# Side-chain requirements for a minibinder against a DUF1795 protein

The site examined on the DUF1795 domain-containing protein from Prevotellaceae posed a mixed chemical problem. Isoleucines and leucines from strands, a loop and a helix formed a nonpolar surface bordered by aspartates and glutamates. A binder had to cover the former without leaving the latter buried and short of polar partners. All structures and effects described here were predicted, and none rests on a binding measurement.

Target sequence, possibly one domain of the protein: MNPLSLSSINSNSPYEVKQRGDETFSFITDSSAEIFVSFEEDDILQSGLSYQFGISNPKGSKSPRDLKVRDTILSIVQEFFEKNQAGLLYICETGDGMQKMRNRLFKYWFSLYGKSDDYYFQPMTIYDEDENENFAALIIRYDNPKFSDIVKEFTTTINLLNSKPTAGE

Starting 68-residue minibinder: MSEREREQAGMLEHLKEFYRRIKREHPEMDHQSQLGPVIDEMRRYAREHGIRLSVQETFRILREVLRA

A model of the two together, with the target as the first chain:
């Protein structure tokens, strides 16, 4: 991953973002929760460069509605796309302690990136073994040299995960 | 190490060997053709050992396997 500029992130971020590793960032909210943001290189989509996006709160404190969290994370993601020509994979599980924040980010990204002339936003649903819905999305710039291949591979992968391979017909 | 972590480590090692075998025995298969069998084997192993995976855990395991 190409390095992100903390000064660029923090110029528009409501919370001060600190770098914790090459691909890991954190910030502390007004409620004293520490939120971690990570970009991990993906190896599932091999048609081009992509990263799995992660948000975690390892202390497990309850997260109130906090628009500053949303805007801080979006400042990090905007800088990611400024420095990296890659697809971004976002996985959102139902019933996870972070589910409400991830759903708000998903909806906000859909409202901004999905209507953008610069970004393609492809939401899909993954069904777990109990048939619970889990939301996934690919966010990718239209000018990515591998755009069509990455989008096709993402769609194929989600369809494989939703197929029922066991037993005959 | 917890029992869940131990179970997932065992699954991960099994799937890495399965994936290496596909690459060795079927070098003509492209990545998309290899991915289906890897997912099928992951599900078979999980059922056999009573392992339940979240979607996030599935993506993490697949990423680790396909990196191997």
């Amino acid at each position: 991953m190409n390095p992100l500029s903390l000064s660029s992130i923090n110029s528009n971020s409501p919370y001060e973002v600190k770098q914790r590793g090459d691909e890991t960032f954190s910030f502390i909210t007004d409620s004293s929760a520490e939120i971690f943001v990570s970009f991990e290189e993906d190896d599932i989509l091999q048609s081009g460069l992509s990263y799995q996006f992660g948000i975690s709160n390892p202390k497990g404190s309850k997260s109130p509605r906090d628009l500053k969290v949303r805007d801080t994370i979006l400042s990090i993601v905007q800088e990611f796309f400024e420095k990296n020509q890659a697809g971004l994979l976002y996985i959102c599980e139902t019933g996870d302690g972070m589910q409400k924040m991830r759903n708000r980010l998903f909806k906000y990204w859909f409202s901004l990136y999905g209507k953008s002339d610069d970004y393609y936003f492809q939401p899909m649903t993954i069904y777990d073994e109990d048939e619970n819905e889990n939301f996934a999305a690919l966010i990718i710039r239209y000018d990515n040299p591998k755009f069509s291949d990455i989008v096709k591979e993402f769609t194929t992968t989600i369809n494989l995960l939703n197929s029922k391979p066991t037993a005959g017909e | 190490m917890s029992e869940r972590e131990r179970e997932q480590a065992g699954m991960l090692e099994h799937l890495k060997e399965f994936y290496r075998r596909i690459k060795r025995e079927h070098p003509e298969m492209d990545h998309q053709s290899q991915l289906g069998p890897v997912i099928d084997e992951m599900r078979r192993y999980a059922r056999e050992h009573g392992i339940r995976l979240s979607v996030q855990e599935t993506f993490r395991i697949l990423r680790e396997v396909l990196r191997a």

The starting design used its second helix mainly against the target helix bearing E153 to L161. Its third helix lay against the target's strands and the loop around I44. In each round, a script mutated the parent, meaning the best design so far, and the variant was compared with that parent.

## 1. Position 59

F to M at position 59, in the binder's third helix, was predicted to be tolerated. The phenylalanine had packed against target I44, I91, I126 and L161, whereas methionine reached only I44 and I91. A flexible nonpolar chain apparently covered enough of this patch, but it offered no gain and the parent was kept.

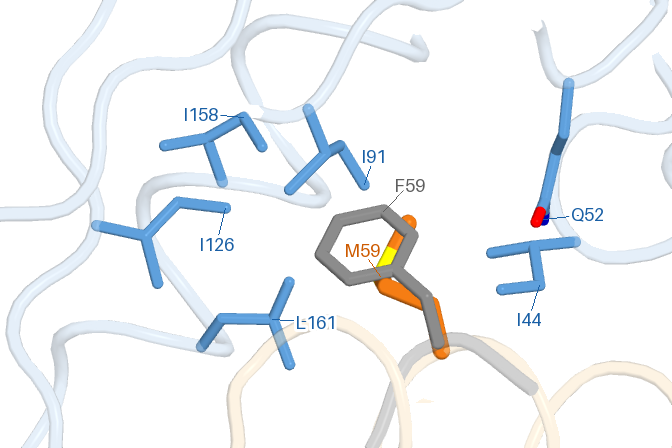
F to M at position 59 near target I44, I91, I126 and L161, with the old side chain in gray, the new one in orange and target residues in blue. In every panel, a dashed line is a polar contact in that particular model; some don't hold up in repeat predictions, and the text doesn't count them.

## 2. Position 55

V to I at position 55, earlier in the same helix, was also predicted to be tolerated. Isoleucine retained valine's packing on target I126 and N134, extended it to I91 and D128, and formed a backbone hydrogen bond with E93. Binder R63 also gained contact with target D42. The added contacts brought no net benefit, so valine remained.

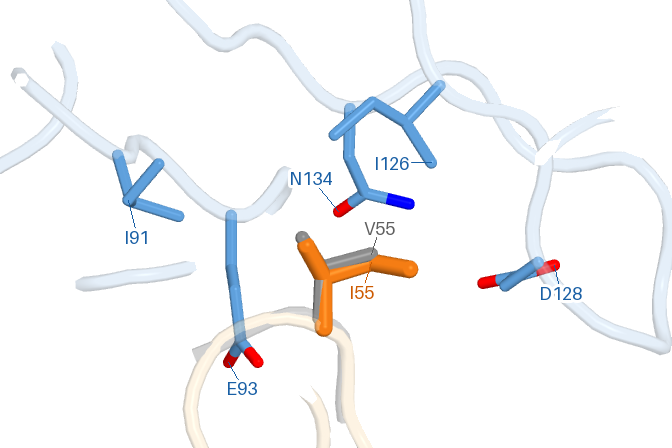
V to I at position 55, with target I91, E93, I126, D128 and N134.

## 3. Positions 31 and 35

H to Q at position 31 with L to F at position 35, both in the second helix, was predicted to be severely damaging. The variant had no reliable binding pose and was discarded. In the parent, H31 hydrogen-bonded to target E153 and the I44 backbone and rested on Q46, while L35 packed on target T157 and L160. Altered hydrogen-bond geometry or crowding by the new ring could each have been responsible.

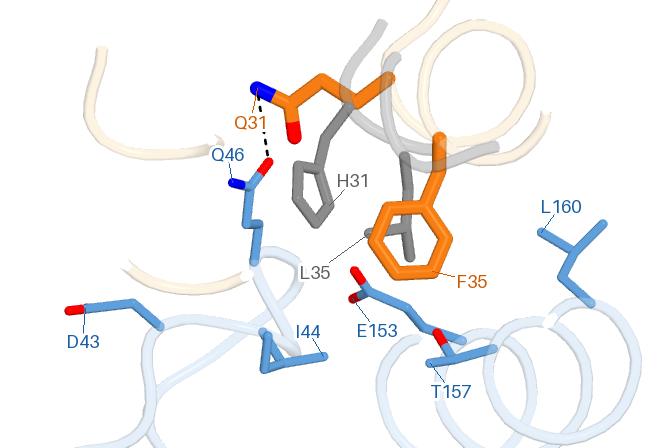
H to Q at position 31 and L to F at position 35, with target I44, Q46, E153, T157 and L160.

## 4. Position 59

F to A at position 59 was predicted to be damaging. Alanine only grazed target I44, Q52 and I91, and a new hydrogen bond from binder R43 to target S163 did not compensate. Together with round 1, this suggested that the nonpolar patch needed a sizeable side chain, though not necessarily a ring. Phenylalanine was retained.

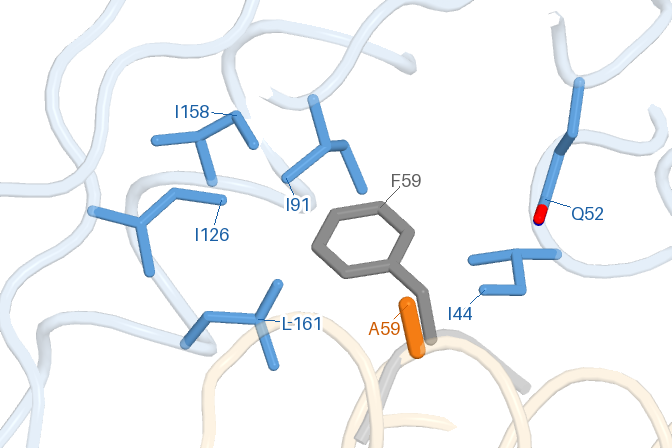
F to A at position 59, with target I44, Q52, I91, I126 and L161.

## 5. Positions 35 and 66

L to T at position 35, combined with L to Y at position 66 near the end of the third helix, was predicted to be damaging. Threonine kept contact with target L160 but lost T157. Tyrosine exchanged leucine's packing on target I44 for marginal contact with D43, I44 and Q46. Nonpolar coverage thinned at both positions, so neither mutation could be singled out, and neither was kept.

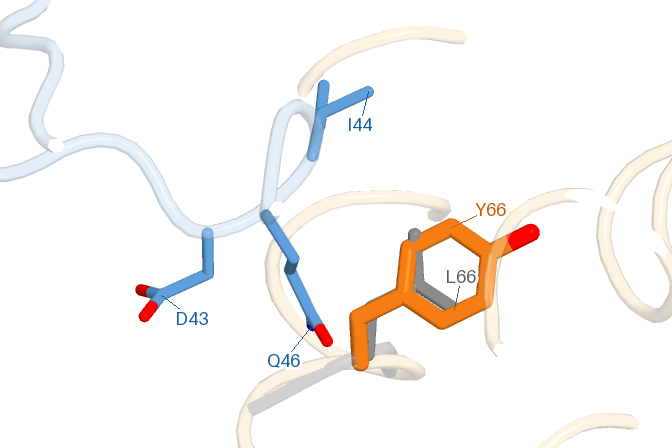
L to Y at position 66, with target D43, I44 and Q46.

## 6. Position 63

R to A at position 63, in the third helix, was predicted to be damaging. Arginine had formed a salt bridge with target E40 and packed along E40, D43 and I44. Alanine preserved only the I44 contact, probably leaving this acidic stretch short of a polar partner. The parent was unchanged.

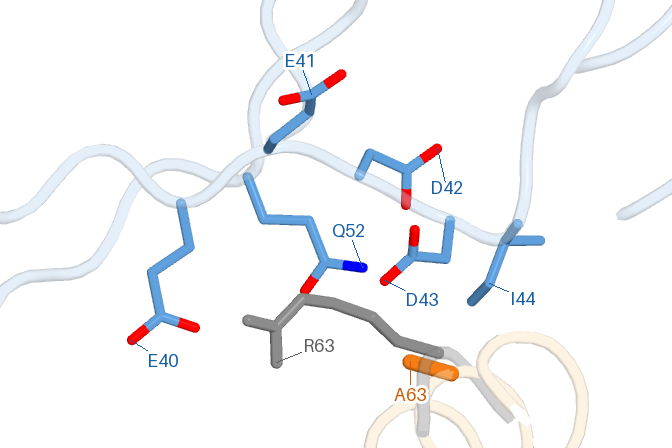
R to A at position 63, with target E40, D43 and I44.

## 7. Positions 2 and 56

S to T at position 2 with Q to K at position 56 was predicted to be tolerated. Position 2, in the binder's N-terminal loop, had no persistent target contact with either residue. In the third helix, lysine lost glutamine's packing on target I91, stayed against E93 and added a backbone hydrogen bond with it. No salt bridge appeared despite the opposite charges, and the pair was not adopted.

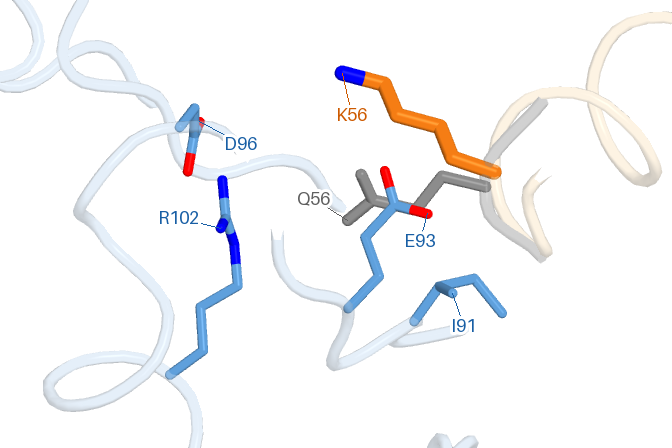
Q to K at position 56, with target I91, E93, D96 and R102.

## 8. Positions 55 and 56

V to I at position 55 with Q to N at position 56 was predicted to be tolerated. Isoleucine again added target I91 and D128 to valine's contacts. Asparagine preserved glutamine's packing on target I91 and E93 and gained a backbone hydrogen bond with E93, while binder R67 bonded to the target E41 backbone. The strand surface seemed to accept these conservative changes without rewarding them, and the parent stood.

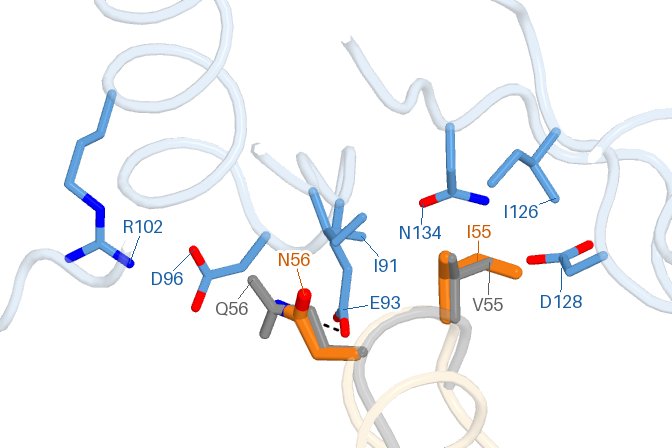
V to I at position 55 and Q to N at position 56, with target I91, E93, I126, D128 and N134.

## 9. Positions 32 and 43

Q to L at position 32 with R to Y at position 43, both in the second helix, was predicted to be advantageous. Leucine kept glutamine's packing on target E153 and added T156. Arginine had hydrogen-bonded to the backbone of target L160, L161 and S163. Tyrosine retained only the L161 bond, but still packed on L161 and P165 and also reached K164.

Broader packing along the target helix and the following loop may have outweighed the lost hydrogen bonds, although the two contributions were not separated. This variant became the parent.

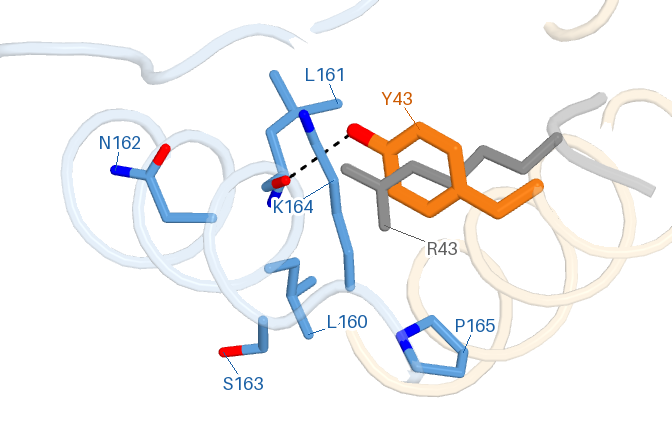
R to Y at position 43, with target L160, L161, S163, K164 and P165.

## 10. Positions 55 and 56

On the new parent, V to I at position 55 with Q to N at position 56 was predicted to be tolerated once more. Isoleucine widened its packing as before. Glutamine had simply rested on target E93, whereas asparagine added hydrogen bonds to it, as did binder S54. Binder R63 lost its packing on target D43. Extra bonding around E93 again produced no net gain, and the pair was dropped.

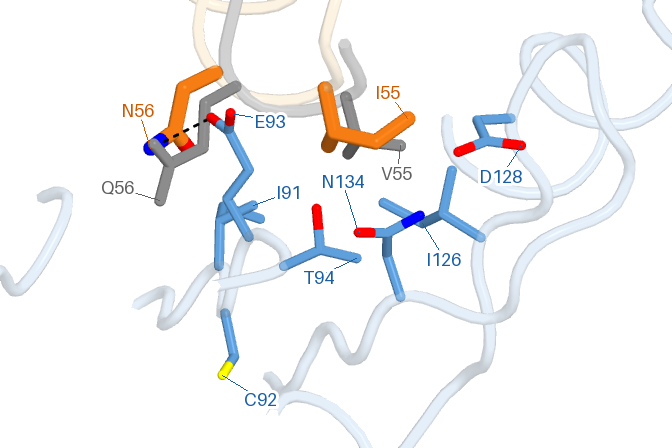
V to I at position 55 and Q to N at position 56, with target I91, E93, I126, D128 and N134.

## 11. Positions 35 and 55

L to E at position 35 with V to A at position 55 was predicted to be severely damaging, and no dependable pose emerged. Glutamate introduced a negative charge where leucine had covered target T157 and L160, on an already acidic surface. Alanine shortened the side chain that had packed on target I126 and N134. Either change could have undermined the interface, and both were rejected.

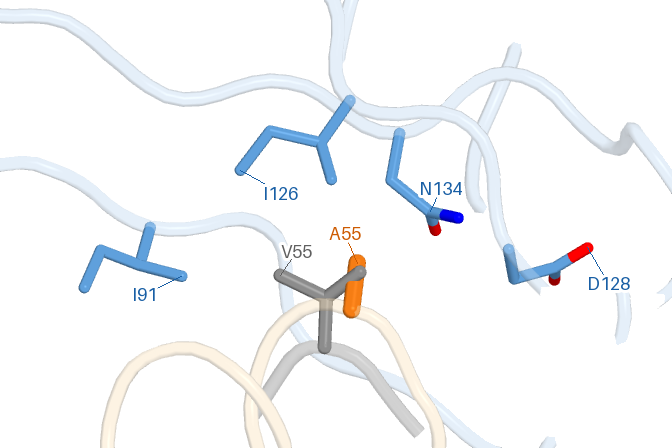
V to A at position 55, with target I91, I126, D128 and N134.

## 12. Position 32

For L to Y at position 32, the predicted effect was severely damaging. Tyrosine preserved leucine's packing on target E153 and T156 and added hydrogen bonds to S47 and the D149 backbone. Binder R52 also gained contact with target E129. These contacts did not explain the decline, though the larger ring may have fitted poorly. Leucine stayed.

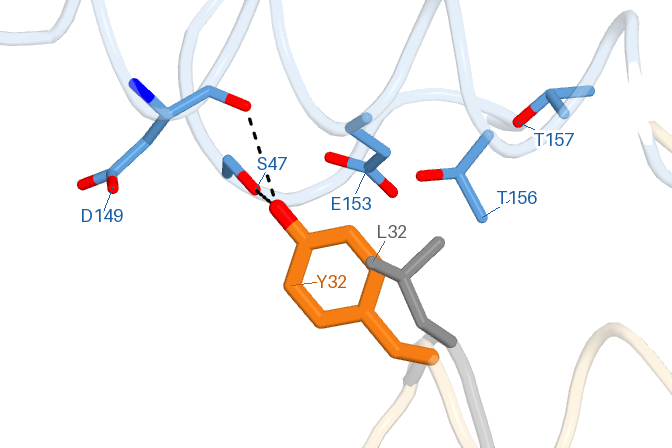
L to Y at position 32, with target S47, D149, E153 and T156.

## 13. Positions 40 and 42

D to E at position 40 with M to Q at position 42, both in the second helix, was predicted to be severely damaging. Neither acid at position 40 contacted the target consistently, and glutamine lost only methionine's faint contact with target L161. So small an interface change could not account for the result. One possibility was that methionine supported the binder's own helix packing. The parent was retained.

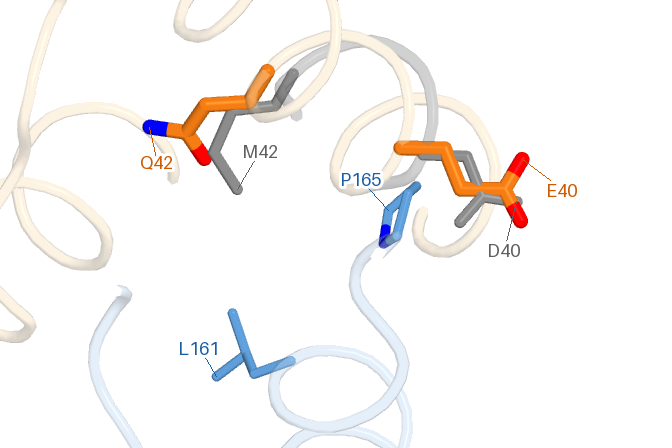
D to E at position 40 and M to Q at position 42, with target L161 and P165.

## 14. Position 63

R to N at position 63 was predicted to be advantageous. Asparagine gave up the salt bridge to target E40 and the packing on D43, but hydrogen-bonded to the E41 and D43 backbone and packed on I44 and Q52. Binder R67 took over the E40 salt bridge. Elsewhere, binder S54 bonded to target E93 and binder V55 reached target I91, while binder H31 lost its bond to target E153.

The short amide appeared well matched to the target's exposed backbone, offering hydrogen bonds that alanine's methyl group could not. The mutation was carried forward.

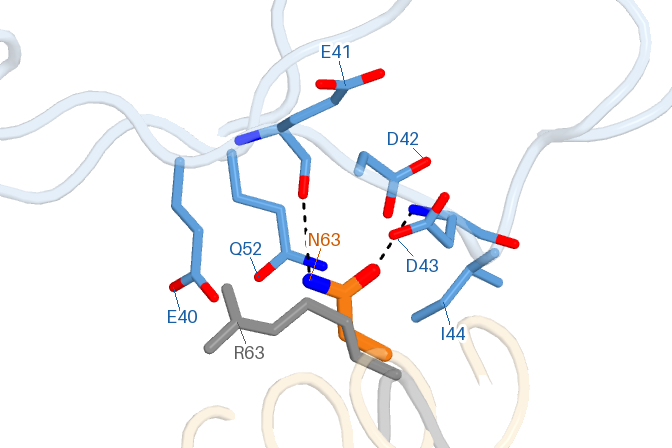
R to N at position 63, with target E40, E41, D43, I44 and Q52.

## 15. Positions 35 and 62

L to I at position 35 with L to Q at position 62 was predicted to be severely damaging. The model could not place this variant reliably, and it was discarded. Binder L35 had packed on target T157 and L160, and binder L62, in the third helix, on target I44. Isoleucine's branching close to the backbone may have disturbed the first contact, or glutamine's polarity the second.

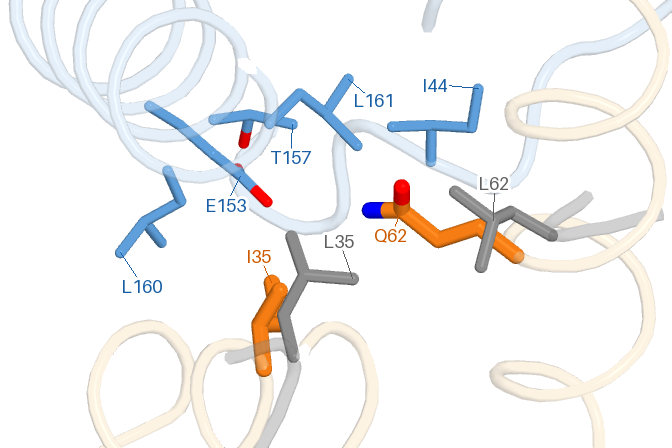
L to I at position 35 and L to Q at position 62, with target I44, T157 and L160.

## 16. Positions 31 and 63

H to R at position 31 with N to I at position 63 was predicted to be severely damaging, again leaving no trustworthy pose. Histidine had hydrogen-bonded to target Q46 and the I44 backbone, and asparagine to the target E41 and D43 backbone. Arginine's length and isoleucine's lack of polar atoms plausibly disrupted attachments at both ends of this stretch. Their individual effects were unresolved, and neither was kept.

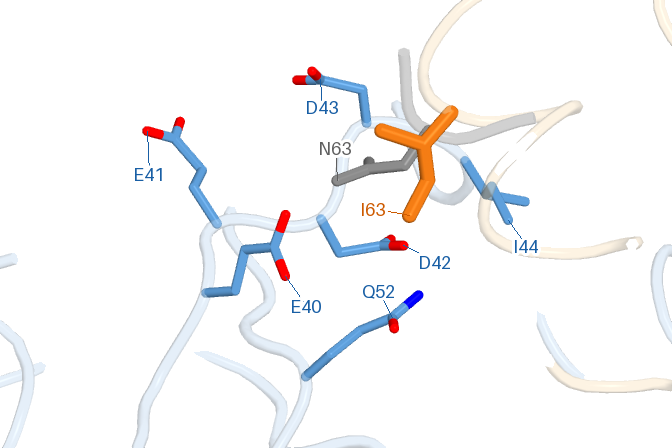
N to I at position 63, with target E41, D43, I44 and Q52.

## 17. Position 63

N to Y at position 63 was predicted to be severely damaging. Tyrosine hydrogen-bonded to target E40 and the E41 backbone and packed on E40, D42, D43 and I44, but lost asparagine's D43 backbone bond and Q52 contact. Binder S54 and R67 lost hydrogen bonds to target E93 and the E41 backbone, respectively, and binder V55 traded target I91 for D128. These shifts suggested that the rigid ring displaced the third helix. Asparagine remained.

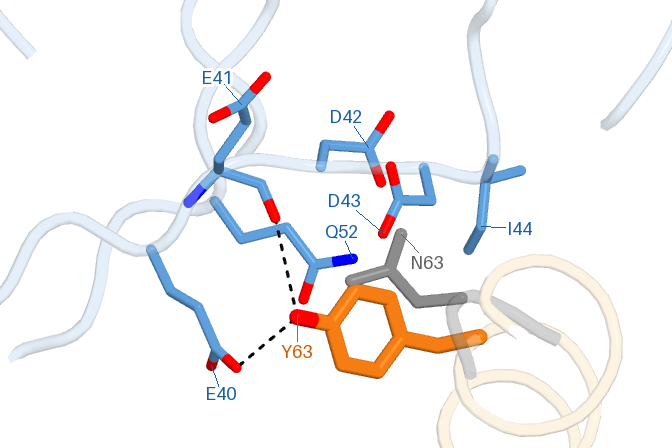
N to Y at position 63, with target E40, E41, D42, D43, I44 and Q52.

## 18. Positions 59 and 66

F to Y at position 59 with L to F at position 66 was predicted to be advantageous. Tyrosine kept target I44, I91 and L161 and exchanged I126 for the polar Q52, a plausible neighbor for its hydroxyl. F66 preserved leucine's packing on target I44 and added a backbone hydrogen bond with Q46.

Binder L32 gained contact with target K152, and binder N63 a hydrogen bond to target D42. However, binder L35 lost target T157 and L160, and binder V55 lost target I91. The two rings may have enclosed I44 more effectively, but neither was tested alone. Both were retained.

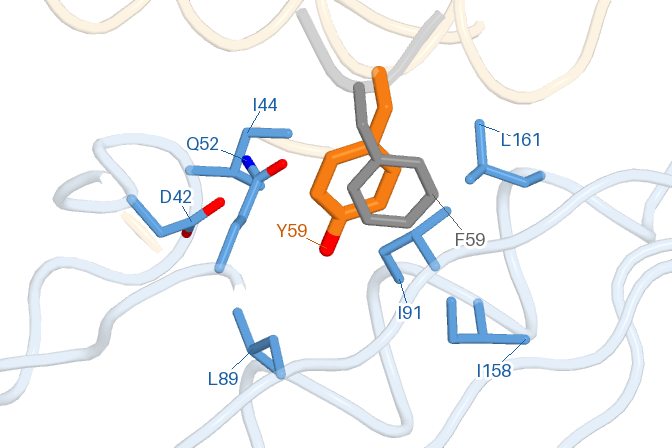
F to Y at position 59, with target I44, Q52, I91 and L161.

## Final design and what the predictions favored

The round 18 variant was the best overall, with a confidently modelled interface and a large predicted improvement over the start. It carried L32, Y43, Y59, N63 and F66 as its mutations.

Final sequence: MSEREREQAGMLEHLKEFYRRIKREHPEMDHLSQLGPVIDEMYRYAREHGIRLSVQETYRILNEVFRA

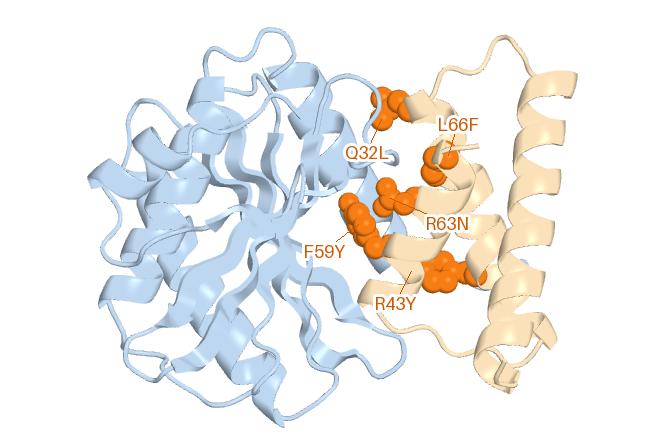
The whole final complex, with the target in pale blue, the binder in pale orange and side chains that differ from the start as orange spheres.

The predictions favored a substantial hydrophobic center. Binder Y59, L62 and F66 surrounded target I44, with Y59 also reaching I91 and L161. Position 59 accepted methionine or an aromatic ring but not alanine, and either valine or isoleucine served at position 55 against target I126. Along the target helix and the loop after it, the favored binder residues were L32, I39 and Y43, although I39 was never varied and the other two arrived together.

At the acidic border, the predictions favored a compact amide at binder position 63 to engage the target backbone, with H31 bonding to the same target loop. Binder R47, R52 and R67, none of them varied, supplied salt bridges to target E169, to E129 and D130, and to E40 and D43, respectively. Position 56 accepted several polar side chains.

The clearest substitutions to avoid were tyrosine at binder positions 32 and 63 and alanine at positions 59 and 63. Every variant that replaced binder H31, L35, M42 or L62 also fared worse, though always alongside a second mutation, and L35 no longer packed on the target in the final model. Additional contacts alone did not assure improvement, and the predictions appeared to favor side chains whose size and polarity matched the local surface.